# Tuning a minibinder against a DUF7678 protein

The target is a DUF7678 domain-containing protein from Bacillaceae. Its binding site spans a helix, several strands and the neighbouring loops.

Target sequence: MRKIKLNYFPNDSNWVGGTIEDLEFEAKVFDEPSKYGIYGGKVSKLSIDGIANYDRGWEFGEDEPFVKDVVEFLEDSTKRFGGGF

Starting minibinder, 67 residues: QELTEMERQQIVLGALLFIKKLKRKAKKKGKKAERAAKKRSEEIFAILQANFPDLMALYARRKRRSQ

Backbone model:
Amino acid sequence: MRKIKLNYFPNDSNWVGGTIEDLEFEAKVFDEPSKYGIYGGKVSKLSIDGIANYDRGWEFGEDEPFVKDVVEFLEDSTKRFGGGF
Amino acid sequence: QELTEMERQQIVLGALLFIKKLKRKAKKKGKKAERAAKKRSEEIFAILQANFPDLMALYARRKRRSQ
Repeated sequence: MRKIKLNYFPNDSNWVGGTIEDLEFEAKVFDEPSKYGIYGGKVSKLSIDGIANYDRGWEFGEDEPFVKDVVEFLEDSTKRFGGGF
Repeated sequence: QELTEMERQQIVLGALLFIKKLKRKAKKKGKKAERAAKKRSEEIFAILQANFPDLMALYARRKRRSQ
């Protein structure tokens, strides 16, 4: 399991960023799915330094294992919080 | 039982996105709903600050702050 560490969280924007292993990533994550998201999900933009870029479509890197790990991490976080205590 | 660092990060991120969802949905329902969503959001934020102060210190603005 690859180590993901967030360096910042969304506040007035929908941007989140961090590292996967030693590579930096940034993502735009919405509170619900959209047609612009990766596979119709909540992640609408993704950049992993040097290996992947998505912006309303893959520019490159769709099949990279790091991409799968980051997207699952981000999508799973929206499922972990189910509406409160 | 202890949470892993990845679980802690996912809880905070998920809660912050849930707050955005609460506020967005309340806008569709009117001012009474907006006040309720603001109050609930403040309660959740306080819980996050109390339980995850190290992660909440990373709560900062990034990108899309253009023009």

The binder's first helix lies across the site, touching target Phe9, Phe73 and Phe81, while its third follows the target from Tyr8 to Asp12. All structures and binding changes here are computed, not measured.

Each design mutates the template, meaning the best design so far. Residues belong to the binder unless identified as the target's.

## Design 1

Does the variant with phenylalanine 18 to tyrosine and tyrosine 59 to alanine bind more tightly than the starting template?

Prediction: No, about as tightly, so the template stays. Tyr18 keeps the contact with target Phe81 and adds target Phe85. Ala59 trades packing against target Pro10 and Asn11 for target Phe9, and its backbone hydrogen-bonds to target Asn11. Gains and losses may cancel.

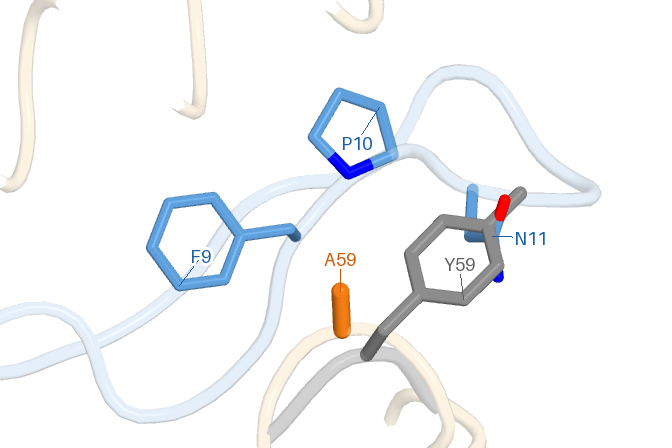
Tyrosine 59 to alanine, with the old side chain gray, the new one orange, and target Phe9, Pro10 and Asn11 blue. Only one of the repeated predictions is pictured each time, with dashes for its possible hydrogen bonds; the text counts only contacts that most of the models share.

## Design 2

How would binding shift with glutamine 10 to phenylalanine and lysine 20 to glutamine?

Prediction: It would likely weaken sharply. Gln10 hydrogen-bonds to the backbone of target Phe73; phenylalanine still lies against that helix but cannot form the bond. Gln20 exchanges a hydrogen bond to target Ser13 for one to target Asn14. The lost helix bond is a plausible cause, though neither mutation is tested alone.

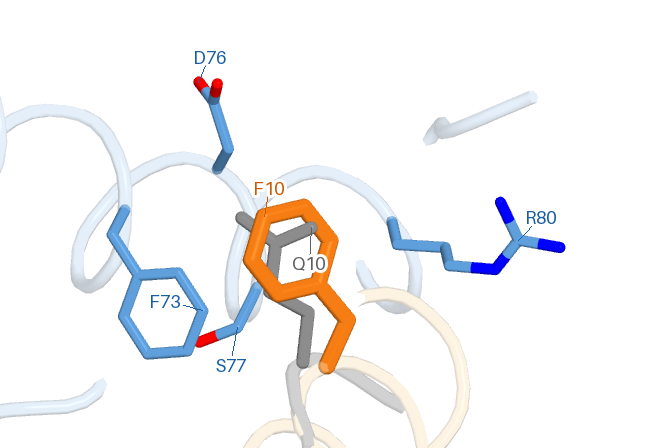
Glutamine 10 to phenylalanine, beside target Phe73, Asp76, Ser77 and Arg80.

## Design 3

What happens to binding with leucine 16 to glutamine and leucine 58 to arginine?

Prediction: It gets weaker. Both leucines rest against target Phe9. Gln16 still does, but is more polar, while Arg58 leaves the ring, bonds to the backbone of target Leu6 and approaches positively charged target Lys5. Poorer hydrophobic cover and charge repulsion may both contribute.

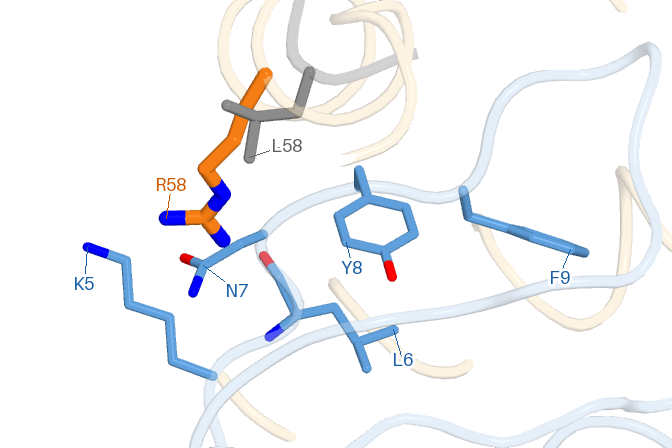
Leucine 58 to arginine, near target Lys5, Leu6 and Phe9.

## Design 4

Does the variant with alanine 15 to glycine and lysine 20 to valine bind more tightly than the template?

Prediction: Yes, more tightly, and it becomes the template. Gly15 nearly loses contact with target Phe81. Val20 rests on target Ser13, replacing lysine's hydrogen bonds to that loop's backbone. Leu13 now reaches target Val16, and Leu17 target Pro10, suggesting that the first helix seats more snugly.

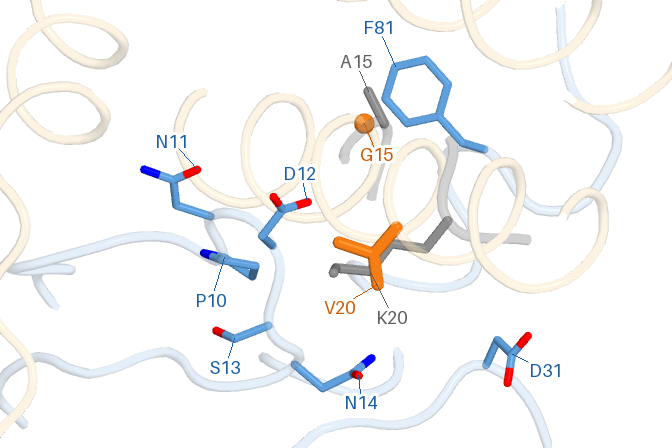
Lysine 20 to valine and alanine 15 to glycine, with target Asn11, Ser13 and Phe81.

## Design 5

How would binding shift with phenylalanine 18 to tyrosine, glutamine 49 to alanine, alanine 57 to glutamate and arginine 62 to asparagine?

Prediction: It would probably strengthen, and all four mutations join the template. Asn62 hydrogen-bonds to the backbone of target Asn7, whereas the template's arginine has no lasting contact. Tyr18 keeps target Phe81 and adds target Gly83. Positions 49 and 57 stay off the interface. Either new contact could help.

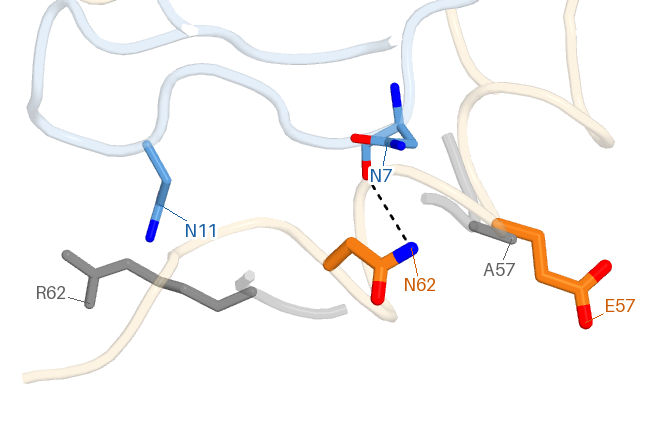
Arginine 62 to asparagine and alanine 57 to glutamate, with target Asn7 and Asn11.

## Design 6

What happens if we go with isoleucine 11 to tryptophan and leucine 13 to tryptophan?

Prediction: Binding gets much weaker. Leu13 nestles among target Leu6, Pro10, Val16 and Ser77. Trp13 reaches further, to target Val29 and Leu74, and Trp11 adds target Phe81. However, the binder shifts and neighbouring contacts are lost, suggesting too much bulk for the original fit.

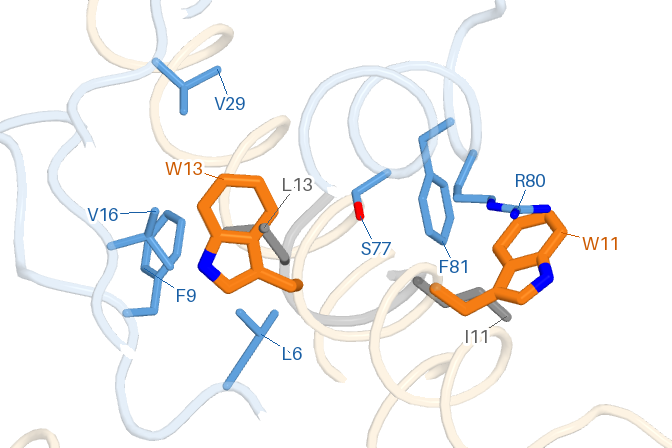
Leucine 13 and isoleucine 11 to tryptophan, among target Leu6, Phe9, Val16 and Phe81.

## Design 7

Does binding tighten with glutamate 7 to aspartate, glutamine 9 to methionine, glutamine 10 to glutamate and lysine 63 to leucine?

Prediction: No, it loosens greatly. The variant cannot be placed reliably on the target, so its contacts are unknown. In the template, Gln9 hydrogen-bonds to the backbone of target Ile4 and Leu6, and Gln10 to that of target Phe73. Removing both amides may unmoor the helix.

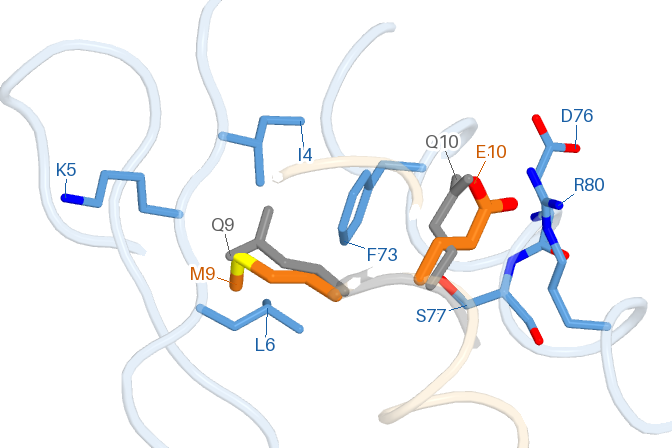
Glutamine 10 to glutamate and glutamine 9 to methionine, overlaid on the template's pose near target Ile4, Leu6 and Phe73.

## Design 8

How would binding shift with isoleucine 47 to valine and serine 66 to alanine?

Prediction: It would probably not shift, and neither mutation is kept. Position 47 stays away from the target. Ala66 gains a contact with target Tyr8, but this small patch at the binder's tail seems to add little.

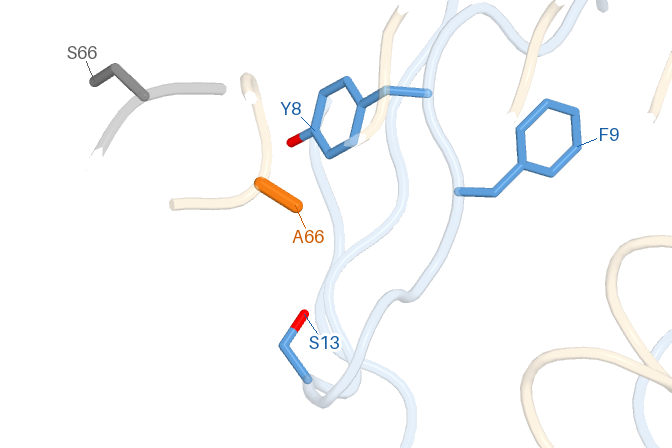
Serine 66 to alanine near target Tyr8, with the old binder overlaid on the new pose.

## Design 9

What happens to binding with leucine 58 to phenylalanine and arginine 65 to lysine?

Prediction: It weakens. Phe58 meets target Asn7 instead of target Phe9. Lys65 keeps arginine's charge but loses its salt bridge to target Glu26 and its contact with target Tyr8. Asn62 also loses its hydrogen bond, so several losses could share the blame.

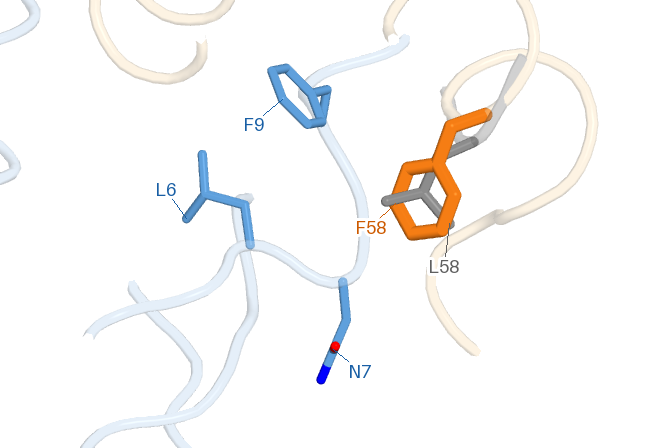
Leucine 58 to phenylalanine, beside target Leu6, Asn7 and Phe9.

## Design 10

Does the variant with valine 20 to asparagine and leucine 58 to tryptophan bind more tightly?

Prediction: No, less tightly. Asn20 hydrogen-bonds to target Asn11 and Asn14, and Trp58 to target Asn7. Their predecessors' packing against target Ser13 and Phe9 disappears, as do hydrogen bonds from Tyr59 and Asn62. New polar bonds compete with water and may not repay those losses.

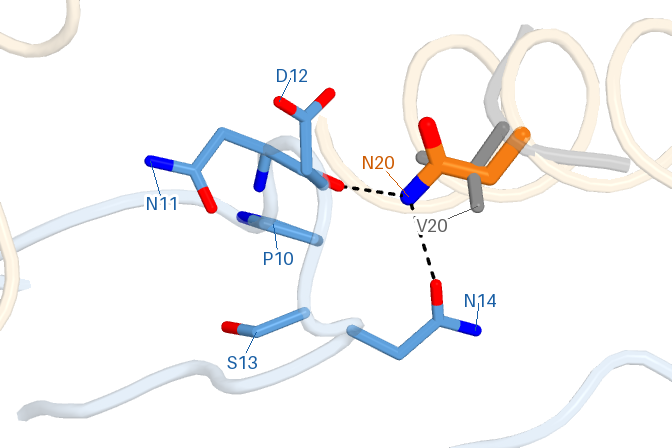
Valine 20 to asparagine, along the target loop from Pro10 to Asn14.

## Design 11

How would binding shift with glutamine 9 to tryptophan, leucine 16 to isoleucine, tyrosine 18 to glutamate and leucine 48 to aspartate?

Prediction: It would likely weaken greatly. Trp9 touches target Phe9 and Phe73 but forfeits glutamine's bonds to the target backbone. Ile16 still covers target Phe9, Glu18 puts a charge against target Phe81, and Asp48 loses a faint contact with that ring. The missing bonds and the charge beside a hydrophobic ring are both suspects.

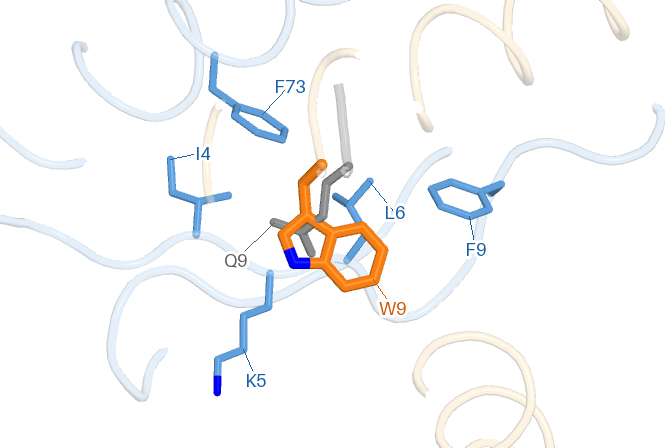
Glutamine 9 to tryptophan, among target Ile4, Leu6, Phe9 and Phe73.

## Design 12

What happens if we go with glutamine 10 to arginine and lysine 25 to methionine?

Prediction: Binding gets weaker. Arg10 loses glutamine's hydrogen bonds to target Phe73 and Arg80, and brings a like charge close to the latter. Met25 gives up only a glancing contact with target Glu32, making position 10 the likelier cause.

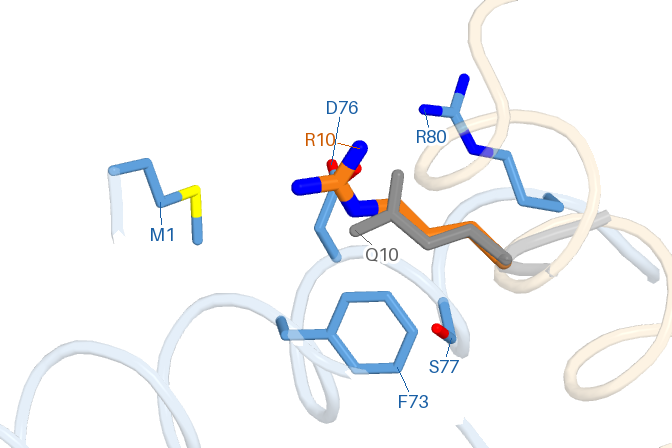
Glutamine 10 to arginine, beside target Phe73, Asp76 and Arg80.

## Design 13

Does binding tighten with isoleucine 47 to asparagine and tyrosine 59 to tryptophan?

Prediction: No, it loosens. Trp59 keeps tyrosine's packing against target Phe9 and Asn11, while its hydrogen bond moves from the latter to the backbone of target Pro10. Position 47 remains off the interface. These contacts do not clearly explain the decline.

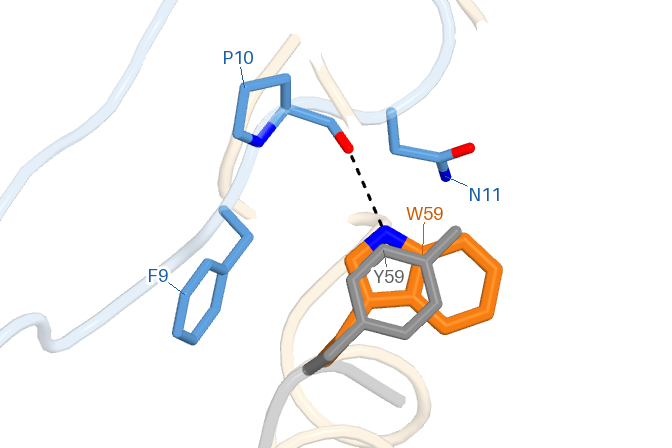
Tyrosine 59 to tryptophan, beside target Phe9, Pro10 and Asn11.

## Design 14

How would binding shift with glycine 15 to alanine and tyrosine 18 to asparagine?

Prediction: It would probably hold steady, and the template stays. Ala15 reaches target Phe85, while Asn18 only grazes the loop around target Phe81, where tyrosine packs. Neither Gly15 nor a ring at position 18 appears essential, although the mutations could offset each other.

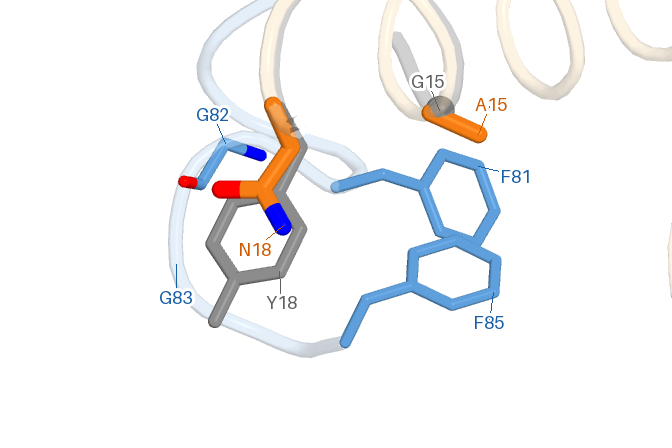
Tyrosine 18 to asparagine and glycine 15 to alanine, near target Phe81 and Phe85.

## Design 15

What happens to binding with leucine 13 to tyrosine and isoleucine 44 to methionine?

Prediction: It gets far weaker. Met44 keeps isoleucine's contact with target Phe81. Tyr13 adds target Phe9 and Leu74, but Leu17 loses target Val29, and Val20 target Ser13. Like tryptophan, tyrosine may crowd this largely hydrophobic pocket at its neighbours' expense.

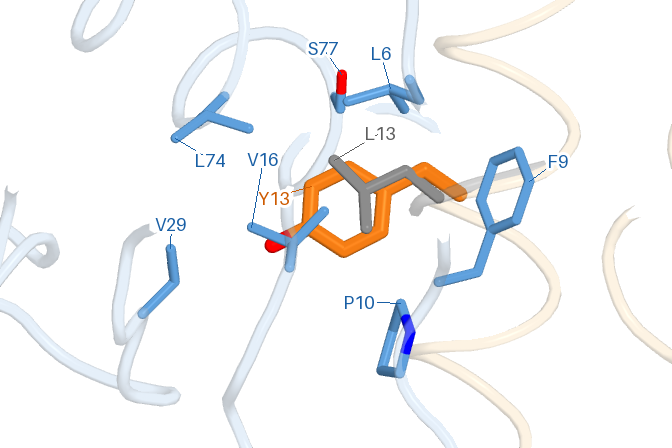
Leucine 13 to tyrosine, among target Leu6, Phe9, Val16 and Leu74.

## Design 16

Does the variant with glutamine 9 to valine, glutamine 10 to serine, lysine 21 to aspartate and lysine 63 to leucine bind more tightly?

Prediction: No, less tightly. Val9 and Ser10 lose the glutamines' bonds to the target backbone, though serine hydrogen-bonds to target Ser77 and Arg80. Asp21 makes new hydrogen bonds but sits near negatively charged target Asp31. Leu63 still touches target Asn11. Lost anchoring and repulsion may outweigh the gains.

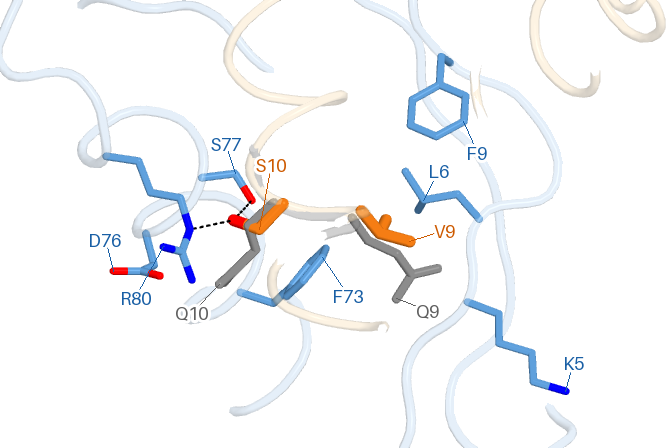
Glutamine 10 to serine and glutamine 9 to valine, near target Leu6, Phe73, Ser77 and Arg80.

## Design 17

How would binding shift with lysine 25 to glutamate and phenylalanine 45 to glutamate?

Prediction: It would probably strengthen, making this the new template. Lys25 only brushes target Glu32, and neither Phe45 nor the new glutamates hold a lasting target contact, so the effect seems indirect. Salt bridges form from Glu7 to target Arg80 and from Lys21 to target Asp31, while Leu55 replaces Leu58 against target Phe9.

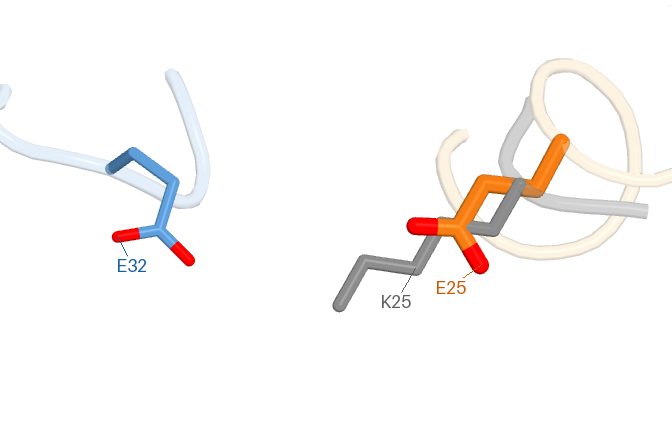
Lysine 25 to glutamate, near target Glu32.

## Which design comes out best?

Design 17 is predicted to bind far better than the start, with a confidently modelled interface. It carries the mutations from designs 4, 5 and 17.

Final sequence: QELTEMERQQIVLGGLLYIVKLKREAKKKGKKAERAAKKRSEEIEAILAANFPDLMELYARNKRRSQ

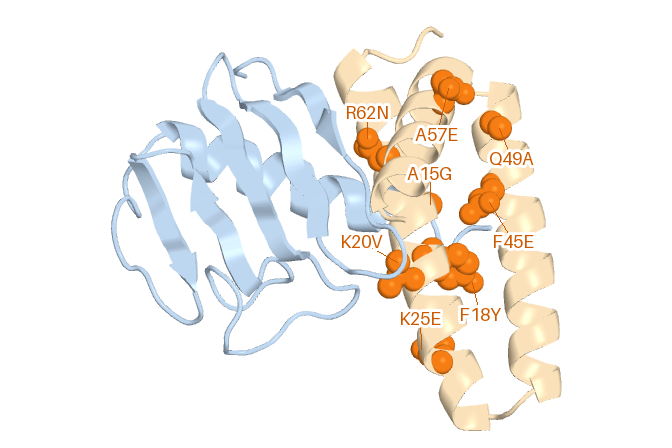
The final complex, with the target pale blue, the binder pale orange and side chains that differ from the start as orange spheres.

## What does this target want from a binder?

Every design combines mutations, so individual preferences are inferred. The predictions favor a first helix anchored by Gln9 and Gln10, whose amides hydrogen-bond to the target backbone at Ile4, Leu6 and Phe73. They favor a leucine-sized residue at position 13, with Leu17 alongside, and hydrophobic cover for target Phe9 from Val12, Leu16 and a third-helix leucine at 55 or 58.

At the edges, the favored designs have a compact valine at 20, an asparagine at 62 that reaches the target backbone, and complementary charges: Glu7 for target Arg80, and Lys21 and Arg24 for target Asp31. Positions 15 and 18 seem more tolerant.

The predictions disfavor replacing the anchoring glutamines, putting large rings at 13, bulky or charged residues at 58, and like charges beside target Lys5, Asp31 or Arg80.